A binder for this site on 5-hydroxyisourate hydrolase faces two kinds of chemistry at once. Leucines and prolines offer nonpolar surface to bury, but beside them lie histidines, arginines, serines and exposed backbone, which interact readily with water. The binder here is a nanobody. All structures and binding outcomes below are computed predictions, not experimental measurements.

Target sequence: MSQITSHVLDLSVGRPAAGVPLSLFKLDEIDQSKVTETIGRGVTNEDGRATDLVETNIVLKKGSYKLHFNLSSYFKGRGIKIFFPSADIIFVIEGTGEHYHIPLLLSPFGYSTYRGS

Starting nanobody: QVQLQESGGGLVQAGSSLRLACAATGSDLRIIAAGWYRQAPGKQRGMVAIINHLDITEYADSVKGRFTISRDNAKNTVYLQMNSLKPEDTATYYCHALVEYLRGGKMHDHLYWGQGTQVTVSS

This is the structural model for those sequences.
């Protein structure tokens, strides 16, 4: 089971956002603008979920990570003008093997995220 | 199981107000984000108003300034206040919400639709 999961929801139409590519990166602890490792990639399924970002049985080390959402492919496929081509969500993992759920909520003029309980 | 129950619809005259409510029922749950959507006969379902987990709201142009979405987290309820109703607002109104809930000691999220409530606005 992937330690990092996401759920992308399109509130403008009240539906899960299927087919959104995601990438998970490890960041440099001194300069968080630098990616030190690509951890995994995925695409949201028909329920808008990304469940395969991290290989099974991998426990991510403590540190800073970035979850990148490629929104342009989603918006282009729906004929929507692109203002936010991507979203980058930076978060910290404590390294204890906890599961982290990081949803993305899309709306007509914005997006938001939160840590899933 | 988690369910959304809409209420507050009815038949009213143009210029009147109505308040719709959408209550989430179940144990150990909270509404993260929600919206109201409407569908008139022969038309596709369209967004009316949405509210996210930080109470940031967005509205369809046709209702902006007349409708207000809000929520009461203690009651797990989302509201739509509809003022200055027009015949063009006649539709079935549906609540849609992202609900976070506890099951098997773990938190889950799912999208739910209500059954719909009819709003009819006469001239």
């Amino acid at each position: 089971m992937s330690q990092i999961t996401s759920h992308v929801l399109d509130l403008s139409v009240g539906r899960p956002a299927a087919g959104v590519p995601l990438s998970l990166f490890k960041l440099d602890e001194i300069d968080q603008s630098k990616v030190t490792e690509t951890i995994g990639r995925g695409v949201t399924n028909e329920d808008g979920r990304a469940t395969d970002l991290v290989e099974t049985n991998i426990v991510l080390k403590k540190g800073s990570y970035k979850l990148h959402f490629n929104l342009s492919s989603y918006f282009k496929g729906r004929g929507i003008k692109i203002f936010f081509p991507s979203a980058d969500i930076i978060f910290v993992i404590e390294g204890t093997g906890e599961h982290y759920h990081i949803p993305l909520l899309l709306s007509p003029f914005g997006y938001s995220t939160y840590r899933g309980s | 199981q988690v369910q959304l129950q809409e209420s507050g619809g009815g038949l009213v005259q143009a210029g009147s107000s109505l308040r719709l409510a959408c209550a989430a029922t179940g144990s150990d749950l909270r509404i993260i984000a929600a919206g109201w959507y409407r569908q008139a006969p022969g038309k596709q379902r369209g967004m009316v108003a949405i509210i996210n987990h930080l109470d940031i709201t967005e509205y369809a142009d046709s209702v902006k300034g007349r409708f207000t979405i809000s929520r009461d987290n203690a009651k797990n309820t989302v509201y739509l206040q509809m003022n200055s109703l027009k015949p063009e607002d006649t539709a079935t109104y549906y609540c849609h919400a992202l609900v976070e809930y506890l099951r098997g000691g773990k938190m889950h999220d799912h999208l739910y639709w209500g059954q719909g409530t009819q709003v009819t606005v006469s001239s």

Numbering runs sequentially along each chain, not by an antibody scheme. The nanobody meets the target with its framework and all three binding loops, CDR1 to CDR3. Each mutant is made from, and compared with, the best nanobody so far, called the parent.

## Mutant 1

L98F and H110N both alter CDR3, where Leu98 rests against target Leu9 and His110 only grazes target Arg49. The modelled interface improves, and this mutant becomes the parent. Phe98 reaches target His7, Leu9, Pro103, Leu105 and Tyr114, while Asn110 stays peripheral. Binder Glu100 gains a hydrogen bond to target Tyr114, and binder Arg30 loses one to target Ser117. The broad ring probably fills space that leucine leaves empty, although the pair does not isolate its contribution.

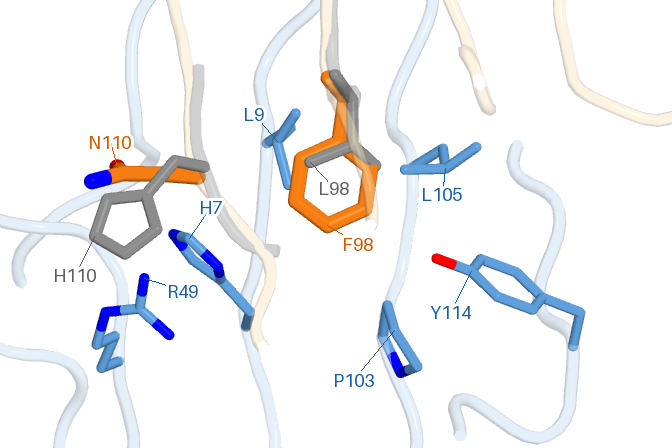
L98F and H110N, with old side chains gray, new ones orange, and target residues including Leu9, Arg49 and Tyr114 blue. Each close-up shows one of several predicted models, with close polar atoms joined by dashes; some don't hold up in repeat predictions, and the text doesn't count them.

## Mutant 2

E100M and D109E change two CDR3 acids. Glu100 hydrogen-bonds to target Tyr114. Asp109 hydrogen-bonds to target His7 and His101, and holds target Arg49 through both a salt bridge and a backbone hydrogen bond. Predicted affinity is far lower. Met100 makes little contact, while Glu109 loses His7 and the salt bridge and bonds to Tyr114 instead. Glutamate preserves the charge, but its extra methylene may misplace it.

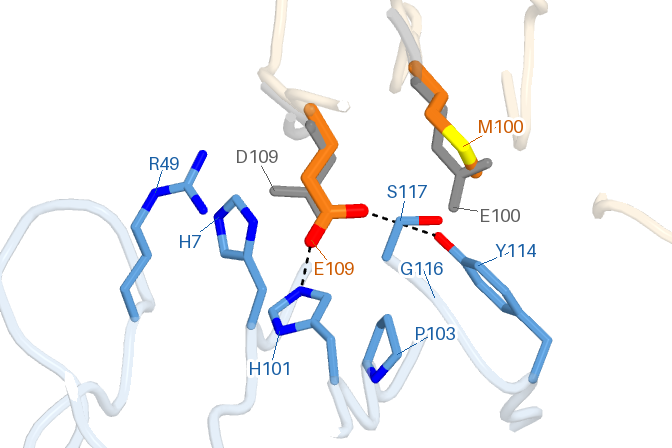
D109E and E100M near target His7, Arg49, His101 and Tyr114.

## Mutant 3

H53W replaces a CDR2 histidine that bonds to the backbone of target Thr113 and leans on Tyr114, while F98K replaces the ring covering target Leu9, Leu105 and their neighbours. The pair is predicted to be severely damaging. No reliable bound arrangement emerges, so contacts cannot explain the result. An oversized tryptophan and a charge among leucines are both plausible causes.

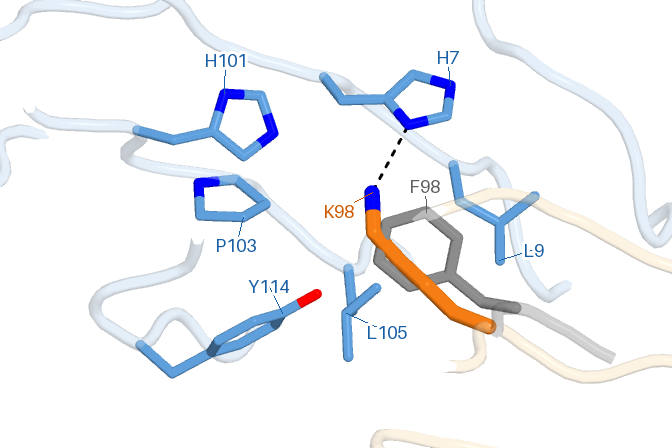
F98K with target His7, Leu9, Leu105 and Tyr114.

## Mutant 4

H96Y acts alone at the base of CDR3, where His96 touches target Gly14 and bonds to its backbone. The mutation is predicted to be advantageous and is carried forward. Tyr96 lies against target Leu11 and Gly14 and hydrogen-bonds to the Leu11 backbone. In the binder framework, Tyr37 gains bonds to the backbone of target Ser12 and Val13, though Met47 loses its contacts. The longer side chain appears to seat this target segment more snugly.

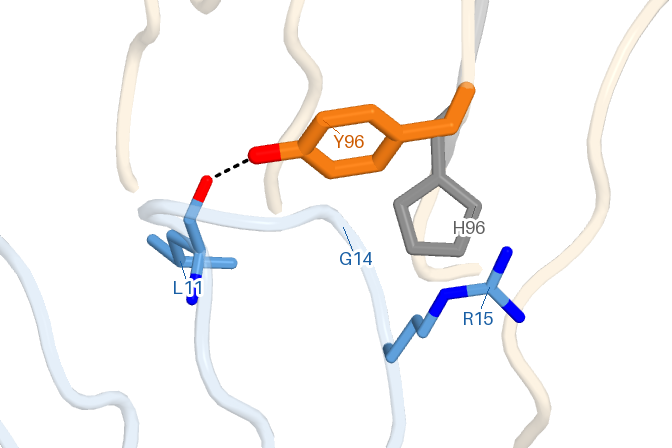
H96Y beside target Leu11, Gly14 and Arg15.

## Mutant 5

E58L removes a CDR2 acid bonded to target Ser107 and the Phe109 backbone, and F98L removes the ring touching target His7, Leu9 and Leu105. The modelled interface deteriorates sharply. Leu58 meets only target Pro108, and Leu98 only Leu9. Lost hydrogen bonds and reduced nonpolar coverage may both contribute.

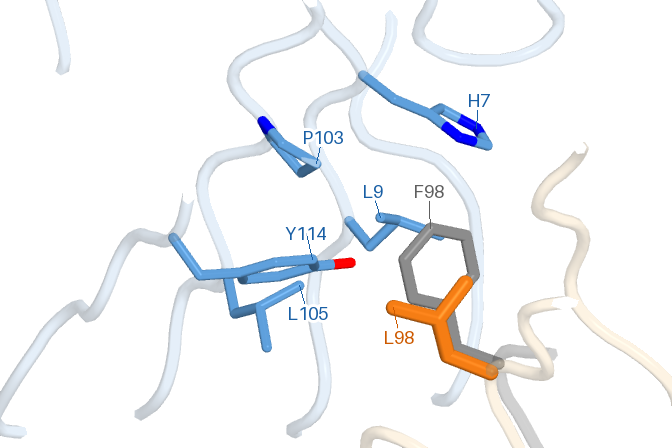
F98L with target His7, Leu9 and Leu105.

## Mutant 6

I50V shortens a CDR2 residue lying against target Leu11 and Ser107, while D109E lengthens the acid that engages target His7, His101 and Arg49. Predicted affinity is much lower. Val50 keeps only Leu11. Glu109 retains both histidines this time, yet again lacks the salt bridge, suggesting that charge pairing here depends on side-chain length.

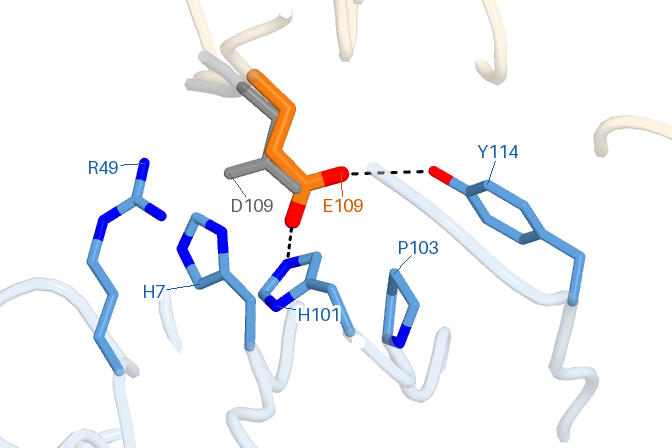
D109E among target His7, Arg49 and His101.

## Mutant 7

E58F and E100M exchange acids for nonpolar residues. In the parent, Glu58 bonds to target Ser107 and the Phe109 backbone, and Glu100 to target Ser117. The combination is predicted to be damaging. Phe58 spreads over target Ser107, Pro108 and Phe109, while Met100 merely brushes Gly116. The added nonpolar contact apparently fails to repay the hydrogen bonds lost at both positions.

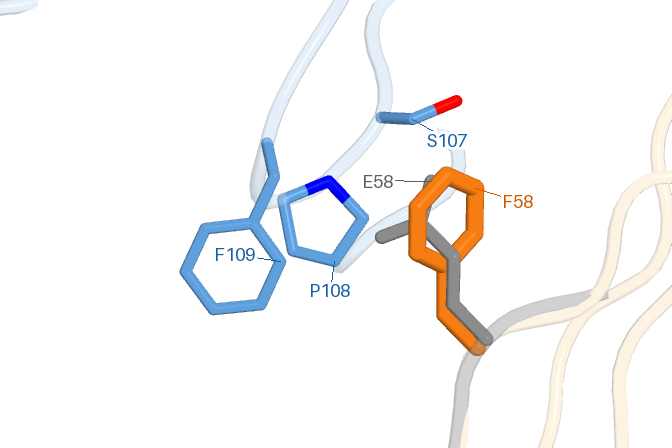
E58F beside target Ser107, Pro108 and Phe109.

## Mutant 8

F98L shrinks the side chain over target His7, Leu9 and Leu105, and D109Q neutralizes the partner of target His7, His101 and Arg49. The modelled interface deteriorates greatly. Leu98 reaches only Leu9. Gln109 bonds to target His101 and Tyr114, but loses His7 and the salt bridge. An amide cannot form an ion pair, which probably compounds the loss of the ring.

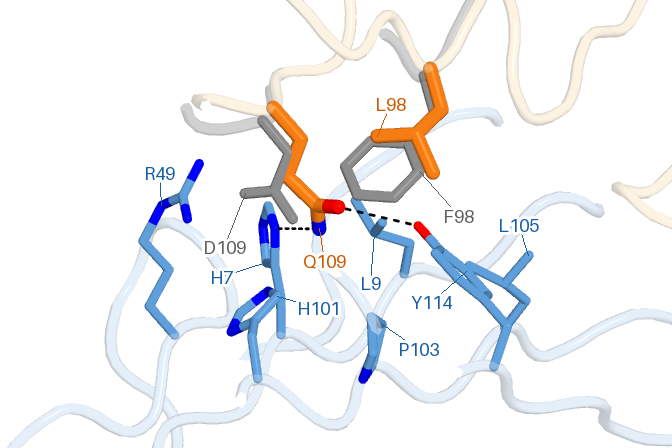
D109Q and F98L with target His7, Leu9, Arg49 and His101.

## Mutant 9

Y96D and F98S put small polar groups in place of two aromatics, Tyr96 on target Leu11 and Gly14, and Phe98 on target His7, Leu9 and Leu105. Predicted affinity is lower. Both new residues scarcely reach the target, and binder Tyr37 loses its bonds to target Ser12 and Val13. The new side chains seem too short to cover this surface.

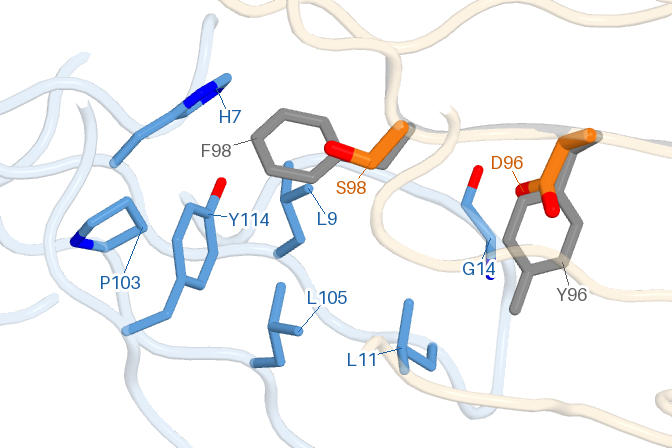
F98S and Y96D near target Leu9, Leu11, Gly14 and Leu105.

## Mutant 10

F98K is paired with L111N in CDR3. Phe98 contacts target His7, Leu9 and Leu105, while Leu111 lies along target Leu9, Gly14 and Arg15. Together the mutations are predicted to be highly damaging. Both new residues hydrogen-bond to His7 and touch Leu9, but lose their other partners. The new bonds probably cannot offset the cost of stripping water from these polar groups.

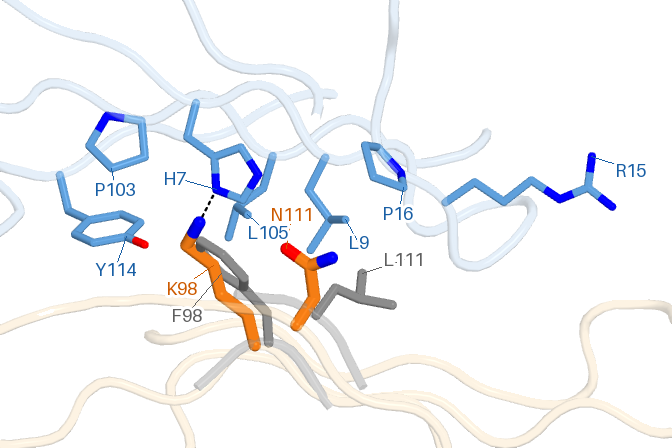
F98K and L111N with target His7, Leu9, Arg15 and Leu105.

## Mutant 11

V99S changes a CDR3 residue with no persistent target contact, and L111D puts an acid where leucine meets target Leu9, Gly14 and Arg15. Predicted affinity is higher, and both mutations pass into the parent. Asp111 touches target Leu9 and Pro16. Binder Phe98 regains target Tyr114, while binder Tyr37 gives up its bonds to target Ser12 and Val13. These contacts do not clearly explain the gain. Attraction to nearby target arginines or a shift in the loop is possible, but no new salt bridge appears.

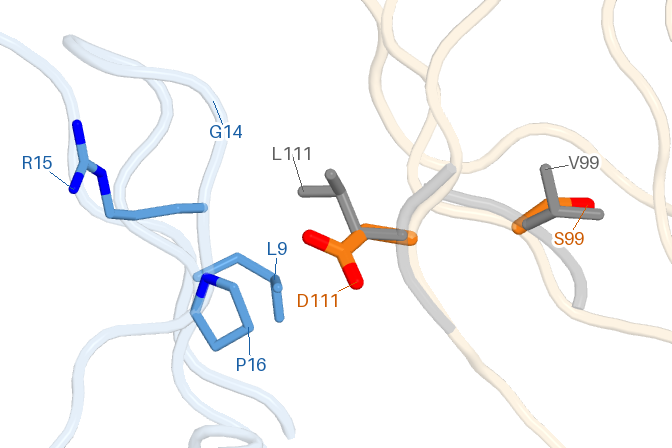
L111D and V99S with target Leu9, Gly14, Arg15 and Pro16.

## Mutant 12

D111Y places a ring where the aspartate meets target Leu9 and Pro16. The modelled interface deteriorates. Tyr111 touches the same residues, so contacts offer little explanation. This position may prefer a small, negatively charged side chain.

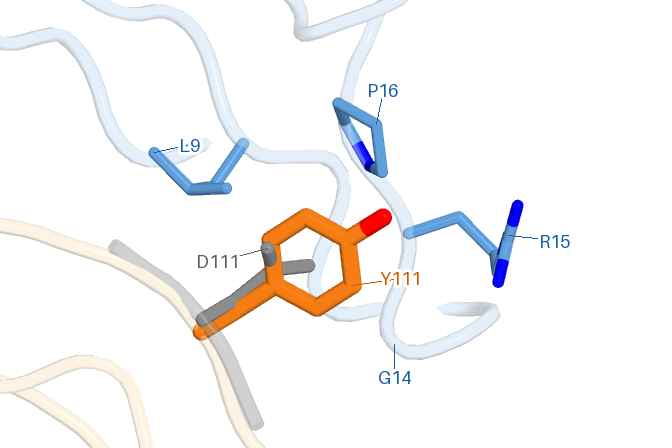
D111Y beside target Leu9, Arg15 and Pro16.

## Mutant 13

D109G deletes the side chain that links target His7, His101 and Arg49. This single mutation is predicted to be severely damaging, and the nanobody can no longer be placed with confidence. Loss of the carboxylate network is the likely cause, perhaps aggravated by the flexibility of glycine.

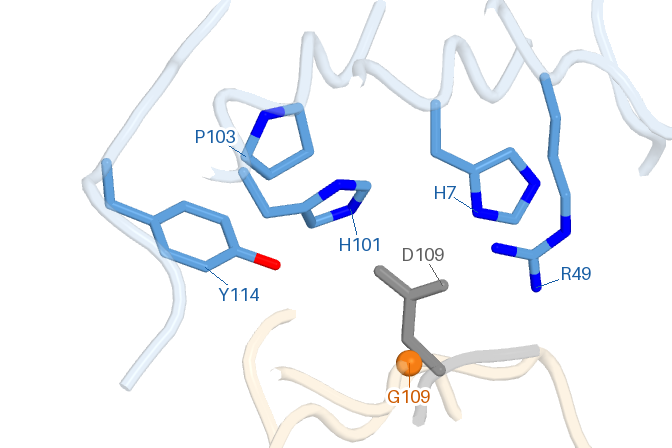
D109G with target His7, Arg49 and His101.

## Mutant 14

F98I replaces the ring on target His7, Leu9, Leu105 and Tyr114, and D109W replaces the acid between target His7, His101 and Arg49. Predicted affinity falls steeply. The modelled complex is too uncertain for contacts to be read, but tryptophan is presumably a poor fit for a polar site that suits aspartate.

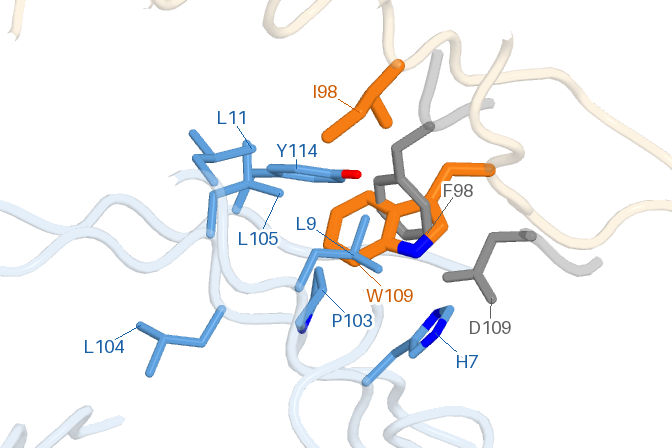
D109W and F98I near target His7, Leu9, Leu105 and Tyr114.

## Mutant 15

Y96H restores histidine where tyrosine now touches only target Gly14, and D109S shortens the partner of target His7, His101 and Arg49. The modelled interface deteriorates badly. His96 recovers its bond to the Gly14 backbone, while Ser109 keeps only its own backbone bond to Arg49. Since His96 serves in earlier parents, the missing carboxylate is the likelier main cause.

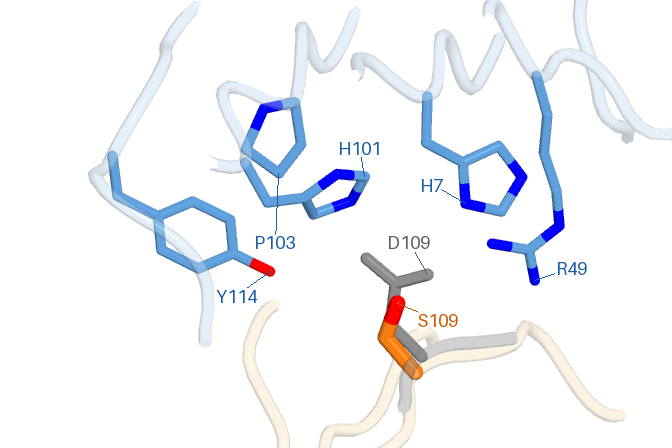
D109S among target His7, Arg49 and His101.

## Mutant 16

H53I and F98L alter two residues that touch target Tyr114. His53 also bonds to the backbone of target Thr113, and Phe98 covers target His7, Leu9 and Leu105. The pair is predicted to be very damaging, and no dependable structure results. Weakening both approaches to Tyr114 could be responsible, but the effects cannot be separated.

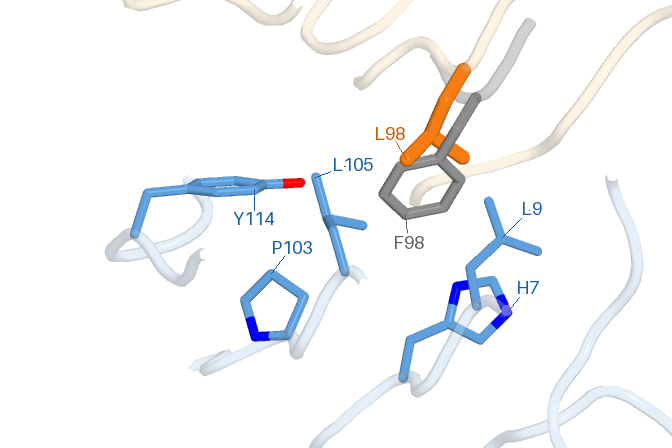
F98L with target Leu9, Leu105 and Tyr114.

## Mutant 17

I50V, now alone, trims a methyl group from the residue resting on target Leu11. The mutation is predicted to be tolerated, with no clear gain, so the parent keeps isoleucine. Val50 still reaches Leu11, and its neutral outcome suggests that D109E accounts for most of the loss in mutant 6.

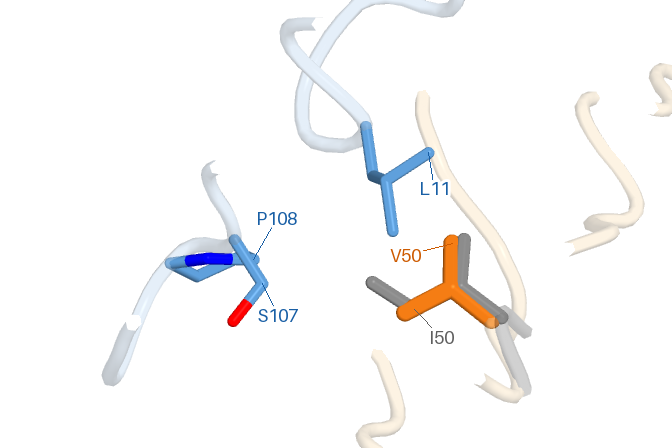
I50V beside target Leu11, Ser107 and Pro108.

## Mutant 18

F98Y adds a hydroxyl to the ring on target His7, Leu9, Leu105 and Tyr114, while D111N neutralizes the acid beside target Leu9 and Pro16. Predicted affinity is lower. Tyr98 bonds to Tyr114 and trades His7 for target Pro103, and Asn111 loses Pro16. Either burial of the hydroxyl or removal of the charge could outweigh the new bond.

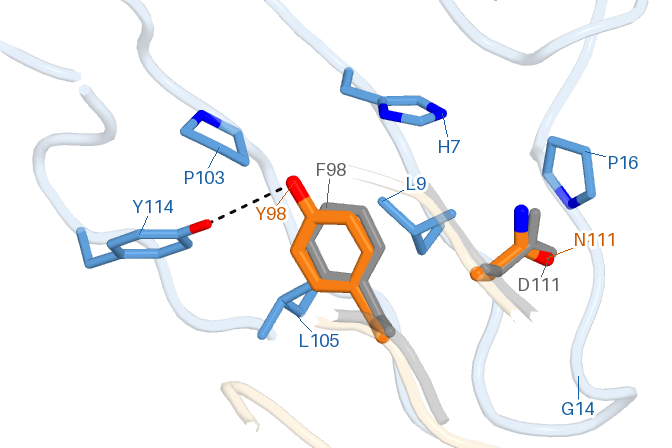
F98Y and D111N with target His7, Leu9, Pro16 and Tyr114.

## Mutant 19

D109L substitutes a similarly branched hydrocarbon for the acid bonded to target His7, His101 and Arg49. The modelled interface deteriorates severely. Leu109 touches His101 and keeps its backbone bond to Arg49, but the side-chain bonds and salt bridge vanish, and binder Asp111 loses its contacts. Shape alone seems unable to replace the carboxylate.

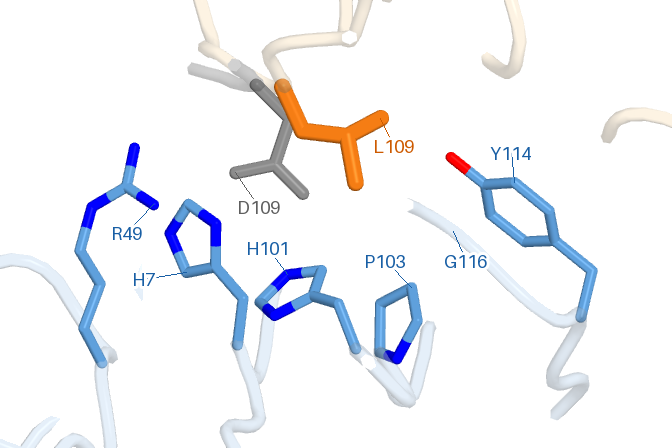
D109L among target His7, Arg49 and His101.

## What the target asks of a binder

The best design is mutant 11, which carries H96Y, L98F, V99S, H110N and L111D. Its interface is modelled with confidence, and its predicted affinity is far higher than that of the starting nanobody.

Final nanobody: QVQLQESGGGLVQAGSSLRLACAATGSDLRIIAAGWYRQAPGKQRGMVAIINHLDITEYADSVKGRFTISRDNAKNTVYLQMNSLKPEDTATYYCYAFSEYLRGGKMHDNDYWGQGTQVTVSS

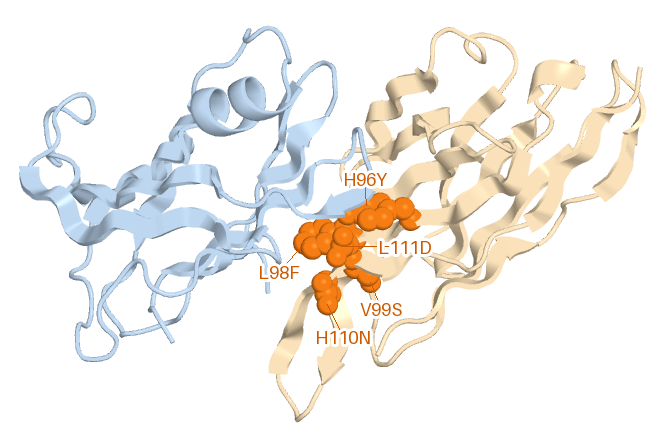
The final complex, with the target pale blue, the binder pale orange and side chains that differ from the start as orange spheres.

The predictions favor a precise polar anchor next to aromatic cover. The clearest preference is for aspartate at binder position 109, facing target His7, His101 and Arg49: every mutant that replaces it fares far worse, even with glutamate. Phenylalanine is favored at 98, over target Leu9, Leu105 and Tyr114, although that evidence comes entirely from paired mutations. At 96, beside target Gly14, tyrosine is preferred to histidine.

Around this core, paired mutations suggest keeping the binder's hydrogen-bonding His53, Glu58 and Glu100. Aspartate is favored over tyrosine at 111, while 50 accepts either isoleucine or valine against target Leu11. The models argue against lengthening or neutralizing the anchor, placing small or charged residues at 98, and trading hydrogen bonds for nonpolar bulk.